# A nanobody against a Halogeometricum borinquense acetyltransferase

The starting design was a nanobody that met the target, an acetyltransferase from Halogeometricum borinquense, with all three CDRs. All structures and binding outcomes here were predicted by computer, and none was measured.

Target sequence: MSVRRARPGEYETLSRLQSFLAEPAPDLLAAADVVGTVFVSTAHRNRPVGYLLAVASDDGCHVAELVVHPEYRRTGRARDLLEALFDERPAESAVTVTVAAGNDAARSLYESVGFEESDCRPGYFDNDDAVVYRRTVE

Starting nanobody: EVQLVESGGGLVQAGGSLGLSCSASGLLVILDIMGWYRQAPGKQREFVARIHSYGSTKYADTVKGRFTISRDNAKNTVYLQMNSLKPEDTAVYYCSSETFFFTEYWGQGTLVTVSS

Co-folded model of the target and the binder:
Amino acid sequence: MSVRRARPGEYETLSRLQSFLAEPAPDLLAAADVVGTVFVSTAHRNRPVGYLLAVASDDGCHVAELVVHPEYRRTGRARDLLEALFDERPAESAVTVTVAAGNDAARSLYESVGFEESDCRPGYFDNDDAVVYRRTVE
Amino acid sequence: EVQLVESGGGLVQAGGSLGLSCSASGLLVILDIMGWYRQAPGKQREFVARIHSYGSTKYADTVKGRFTISRDNAKNTVYLQMNSLKPEDTAVYYCSSETFFFTEYWGQGTLVTVSS
Repeated sequence: MSVRRARPGEYETLSRLQSFLAEPAPDLLAAADVVGTVFVSTAHRNRPVGYLLAVASDDGCHVAELVVHPEYRRTGRARDLLEALFDERPAESAVTVTVAAGNDAARSLYESVGFEESDCRPGYFDNDDAVVYRRTVE
Repeated sequence: EVQLVESGGGLVQAGGSLGLSCSASGLLVILDIMGWYRQAPGKQREFVARIHSYGSTKYADTVKGRFTISRDNAKNTVYLQMNSLKPEDTAVYYCSSETFFFTEYWGQGTLVTVSS
């Protein structure tokens, strides 16, 4: 299993992966080379089968999107994407992610890699509340 | 330094239309939840509209169907198109932003006066 930064020309592949998200941010992905960093999880022939879109500010780093193709789930790829992000962050910096309150699978994943619930935002998504998760990089 | 600068306020007759702009610097409107709030004299500031980073919009019931929030990411600008204006819409209108770390920024406001 390999994680790397996305390459120029991979947008169409990433856009197809984005379709598996319940709350996609297509404007962010389209602007990813300006606003953030994209890691990809690759399968055979170096093909992206998942990605993590992170955006950074003075206050820390936010995971805006994390997706793995359904046929490649439960193989540790989402954890590998998150670990690649953590490895690039300065020690003691914060990483956050905002998750629909009803998305039990995503919440369990984030908790398993050291995120802790830090806030709840009622009505943040069109059809659900958000739970905010935070981790400090060591 | 973050700055939000509203423009487009003025005097308009009831039933008319007015477009407000909010130019941002020191932040990217694509990343934040951008919003419009208003405050009439002697009243508390109230929510008008917001546009989420993923593009979804929400409106106060009192403006739904009459006001439209939008953004232009290339110009780093957020808009509020106000149609079918009523005297009750008279207020100072404020642009706001909220980062993904829940830091809030506010503009200085632009006055909209709707005459009967």

Residues are numbered sequentially along each chain, without an antibody numbering scheme. In CDR1, I30 and L31 lay against the target's D27, L28, V35 and V55. CDR2 met the target's loops at A25 and G123 to D126. In CDR3, F100, F101 and F102 covered a largely strand-built surface including the target's V55, H62 and V132. The binder's R71 and E98 formed salt bridges with the target's D27 and R121.

In each round, mutations were made in the incumbent, the best design up to then. Mutated residues are always the binder's, and the residues they contact are the target's.

## The helical patch and strand surface

Round 1 tried V29I/I30V. V29 had no lasting contact, while I30 rested on D27 and L28. For predicted binding, the pair was on par with the incumbent and was dropped. I29 also stayed clear of the target and V30 kept both partners, suggesting that one methyl group mattered little here.

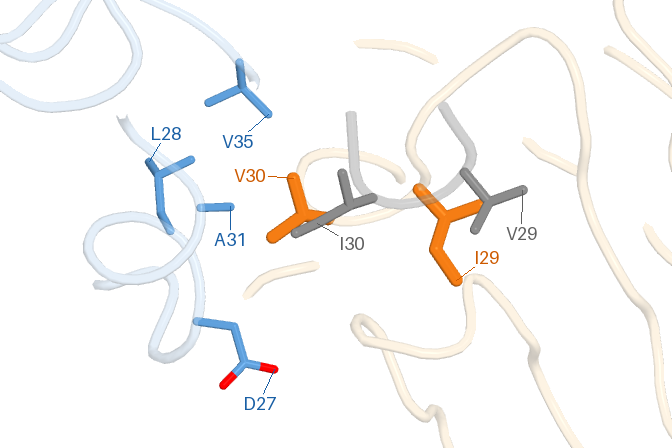
V29I/I30V near the target's D27, L28, A31 and V35, with old side chains gray, new ones orange and target residues blue. These views use one predicted model apiece and draw its polar contacts as dashes; only those that persist from model to model count as bonds in the text.

Round 2 tried F100L, where the ring lay against V55 and H62. Calculations indicated that it favored complex formation, and it was kept. Leucine reached the same two residues, so the site apparently accepted an aliphatic side chain, though the contacts did not explain the gain.

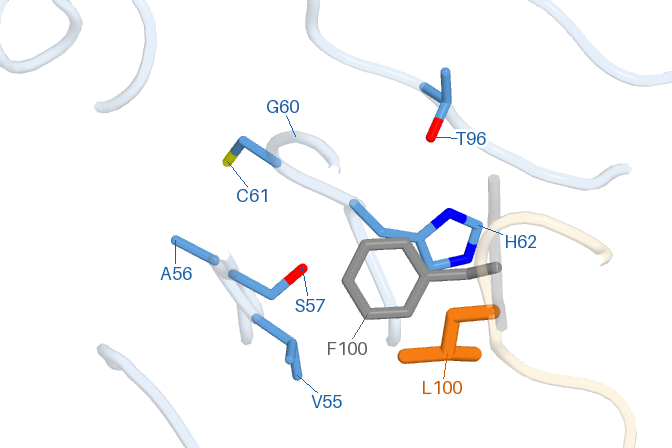
F100L beside the target's V55 and H62.

## CDR2 and the target's loops

Round 3 tried S53Y/Y54W. S53 only grazed A25, and Y54 leaned on E23, A25 and F125. The pair likely won on predicted binding and was carried forward. Y53 covered A25 and L28, while W54 added Y124 to the tyrosine's partners. Burying more nonpolar surface probably helped, but neither mutation could be credited alone.

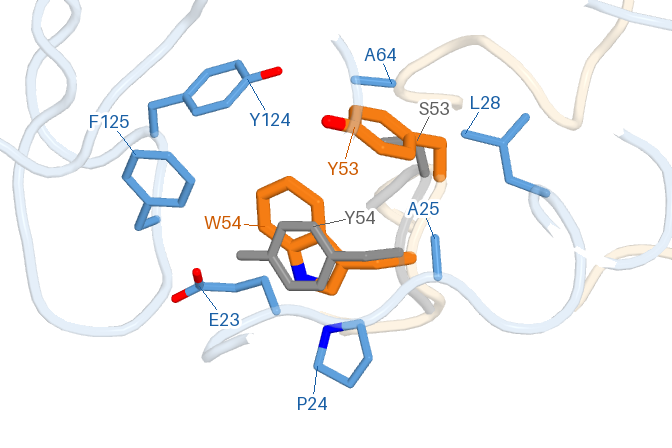
S53Y/Y54W among the target's A25, L28, Y124 and F125.

Round 4 tried H52M/W54T. H52 sat against Y124 and hydrogen-bonded to its backbone, and W54 spanned E23, A25, Y124 and F125. The pair seemed to leave modelled complex formation unaffected and was not adopted. M52 lay along Y124 and F125, and T54 met only P24. Methionine may have made up for some of the lost ring's surface.

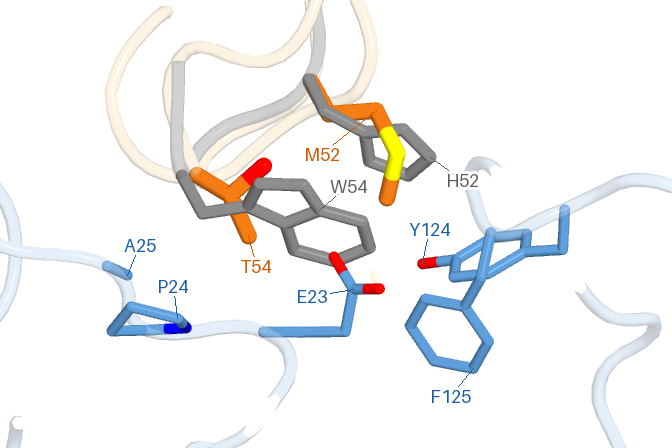
H52M/W54T near the target's P24, Y124 and F125.

## CDR1 and CDR3 around V55

Round 5 tried L31A, at a leucine touching V35 and V55. The variant was predicted to bind about as well as the incumbent, which stayed. Alanine merely brushed L28, so the leucine's contacts apparently contributed little.

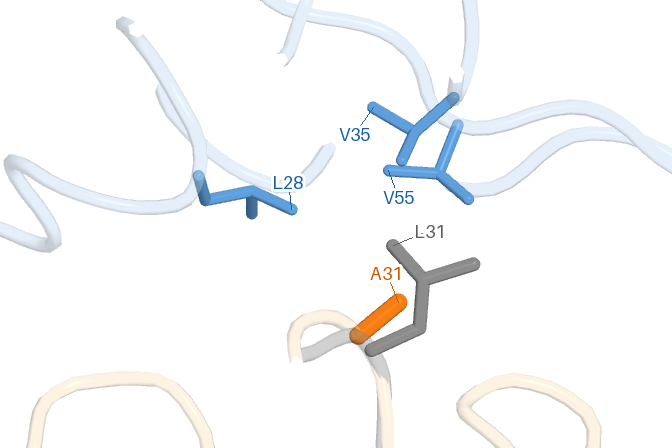
L31A near the target's L28, V35 and V55.

Round 6 tried L28I/F101L. The binder's L28 skimmed V35, while F101 lay across S57 and D59 to H62. Calculations indicated that the pair disfavored complex formation, and it was discarded. I28 made no stable contact, and L101 only just reached D59. The binder also repositioned, losing the salt bridge from R71 to D27 and some CDR1 contacts. A flat ring may suit the exposed backbone around G60 better than a branched chain, though I28 could share the blame.

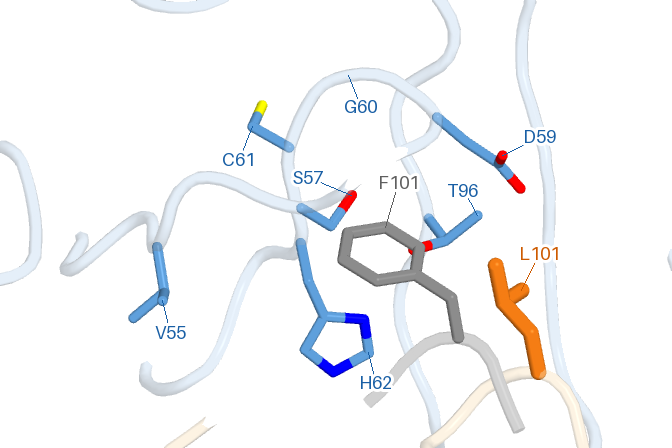
F101L beside the target's S57 and D59 to H62.

Round 7 tried T99N/L100F. T99 had no consistent partner, and L100 touched V55 and H62. Against the incumbent, the pair likely won on predicted binding, and both were kept. N99 grazed D59, and the restored F100 reached A64 as well as its earlier partners. Since leucine had been favored in round 2, the gain may have come from N99 or from the ring fitting differently beside the altered CDR2.

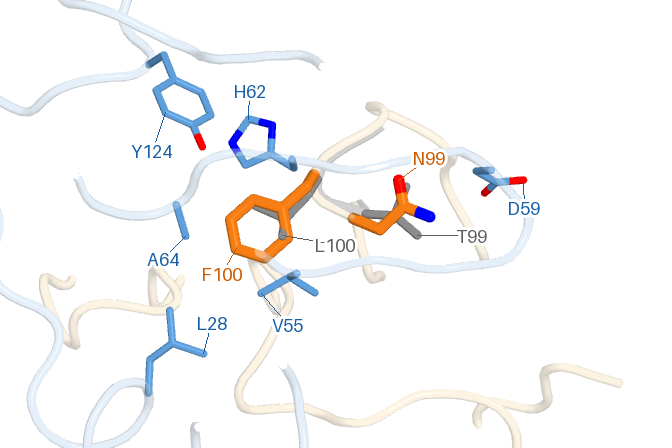
T99N/L100F near the target's V55, D59, H62 and A64.

## The pocket by A25 and L28

Round 8 tried Y53A/S56R. Y53 covered A25 and L28, and S56 hydrogen-bonded to D126. The pair seemed to strongly disfavor modelled complex formation and was rejected. R56 gained a salt bridge to D126 and a hydrogen bond to the Y124 backbone, but A53 lost touch with the target and H52 lost its own bond to Y124. Exposed polar contacts perhaps could not replace a buried ring.

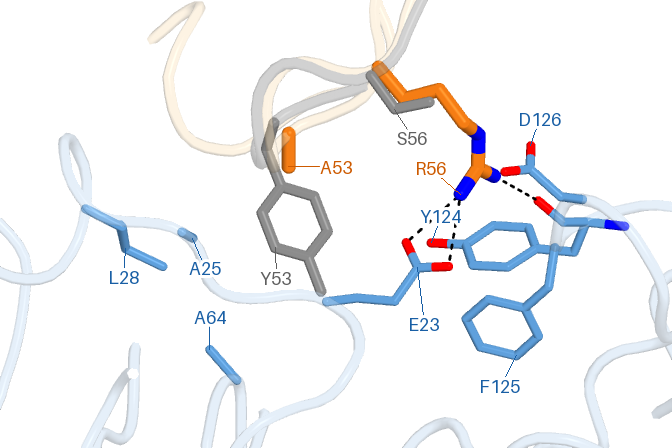
Y53A/S56R near the target's A25, L28, Y124 and D126.

Round 9 tried Y53D/N99G, replacing the ring on A25 and L28 and the asparagine at the edge of D59. The predicted binding was far inferior, and the incumbent stood. No reliable docking emerged, so there were no contacts to read. Aspartate would plausibly be unwelcome on a nonpolar patch flanked by acids, and glycine may have loosened CDR3.

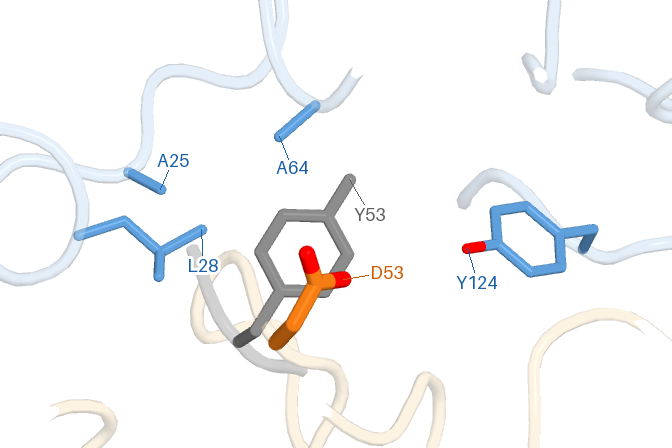
Y53D near the target's A25, L28, A64 and Y124.

## The acidic rim and helical patch

Round 10 tried I30V/T103R. By then I30 made only glancing contact with D27, L28, A31 and V35, as did T103 with D59. Calculations indicated that the pair favored complex formation, and it became the incumbent. V30 settled against D27, and R103 formed a salt bridge with D59. Charge pairing was a plausible cause, given that I30V had been part of a tie in round 1, but it was not isolated.

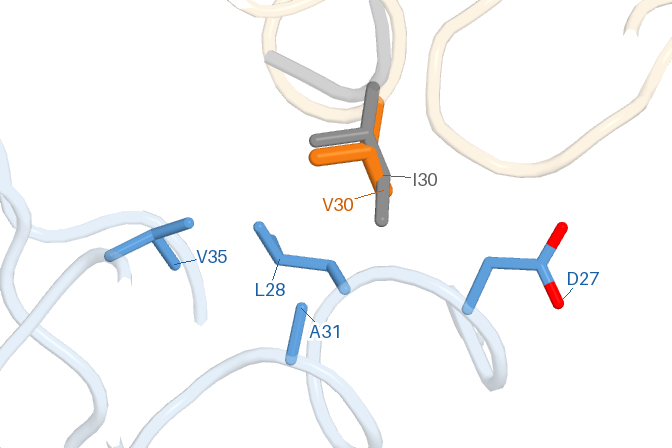
I30V near the target's D27, L28, A31 and V35.

Round 11 tried L28F/R103Y. The binder's L28 brushed V35, and R103 was paired with D59. The variant likely lost heavily on predicted binding and was set aside. Y103 found no regular partner, and F28 only skimmed V34, V35 and A56. The binder sat differently, with V30 moving onto V35 and V55 in place of L31. The missing salt bridge, the added bulk in CDR1, or both could have been responsible.

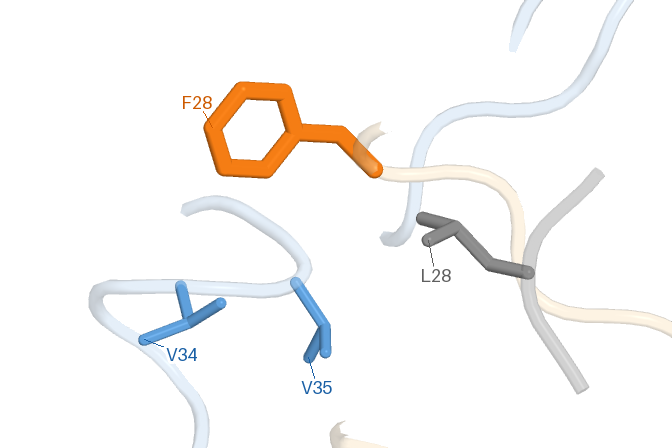
L28F near the target's V34 and V35, with the old binder laid onto the new pose.

Round 12 tried V30I/Y53L. V30 rested on D27, and Y53 on A25 and L28. The pair seemed to disfavor modelled complex formation and was dropped. Both new side chains touched the target only lightly, despite added contacts from W54 to D126 and from F102 to T98. Leucine probably filled the tyrosine's space poorly, although the return to I30 may also have counted.

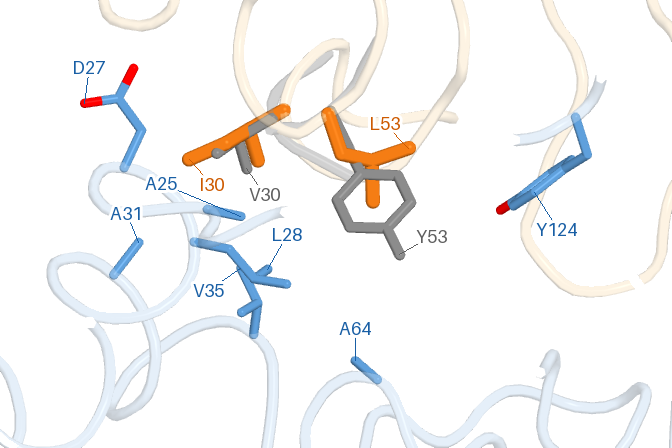
V30I/Y53L near the target's A25, D27, L28 and V35.

## The aromatic contacts of CDR2 and CDR3

Round 13 tried W54H/F100E. W54 spanned E23, A25, Y124 and F125, while F100 covered V55, H62 and A64. The variant was predicted to be a far inferior binder and was not kept. It could not be placed on the target with any certainty. Since position 54 had accepted threonine in round 4, the likelier cause was a charged glutamate on the mostly nonpolar strand surface.

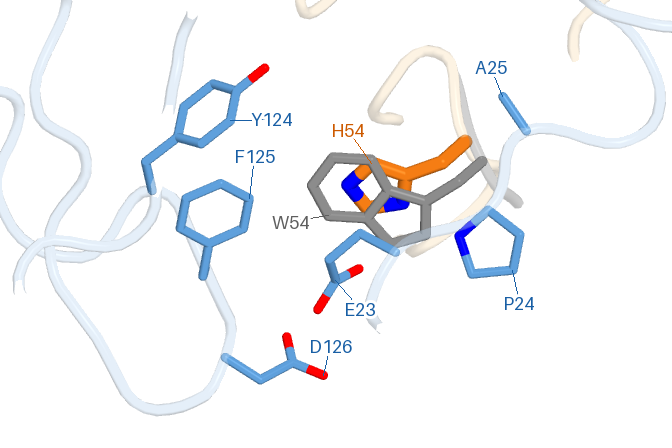
W54H near the target's E23, A25, Y124 and F125.

Round 14 tried E98Q/F101Y. E98 formed a salt bridge with R121, and F101 lay along D59 to H62. Calculations indicated that the pair was neutral toward complex formation, so the incumbent remained. Q98 kept only faint contact with R121, while Y101 hydrogen-bonded to the backbone of G60 and C61. The loss and gain may have cancelled, or both may have been minor.

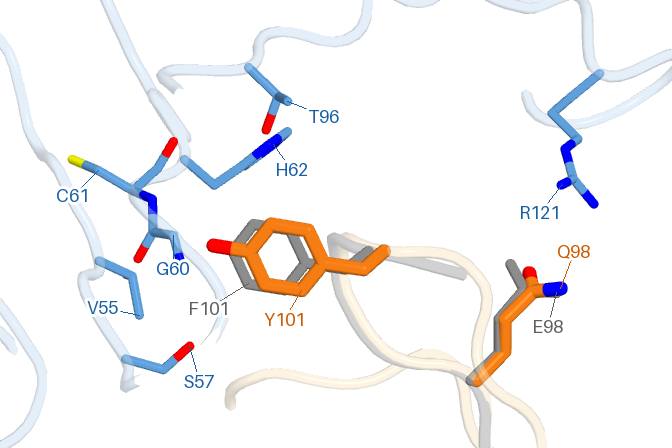
E98Q/F101Y near the target's G60, C61 and R121.

Round 15 tried W54Y, at the tryptophan lying on E23, A25, Y124 and F125. It likely won on predicted binding and was kept. Y54 gave up Y124 but reached D126, hydrogen-bonding to both its side chain and backbone. A ring with a polar tip probably suited this partly acidic loop, which also suggested that S53Y had driven the gain in round 3.

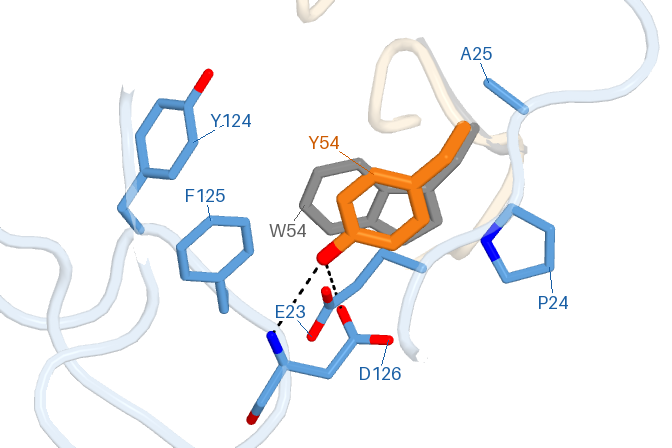
W54Y beside the target's E23, A25, F125 and D126.

## What the target favors

The round 15 design was the best overall, with a confidently modelled interface and far better predicted binding than the start. It differed by I30V/S53Y/T99N/T103R, as positions 54 and 100 had returned to their original residues.

Final nanobody: EVQLVESGGGLVQAGGSLGLSCSASGLLVVLDIMGWYRQAPGKQREFVARIHYYGSTKYADTVKGRFTISRDNAKNTVYLQMNSLKPEDTAVYYCSSENFFFREYWGQGTLVTVSS

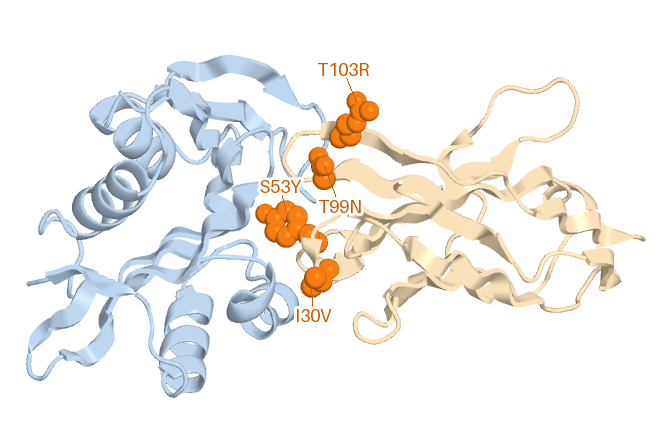
The final complex, with the target pale blue, the binder pale orange and the side chains that differ from the start as orange spheres.

The predictions favored two groups of largely aromatic binder residues. In CDR2, they favored a large ring at 53 against the target's A25, and tyrosine at 54 reaching the target's F125 and D126. In CDR3, they favored leucine or phenylalanine at 100 over the target's H62, and an aromatic ring at 101 along the target's G60 and C61. The binder's F102, against the target's R121 and V132, was never varied.

Around these groups, the binder's R50 and R71 paired with the target's D126 and D27. The best design also carried valine at 30 and arginine at 103, although the latter's salt bridge to the target's D59 was not among the final contacts. Position 31 tolerated alanine.

The predictions disfavored variants with a smaller residue at 53, an acid at 53 or 100, leucine at 101, or a replacement for the binder's L28. Each of these came with a second mutation, so the individual costs remained uncertain.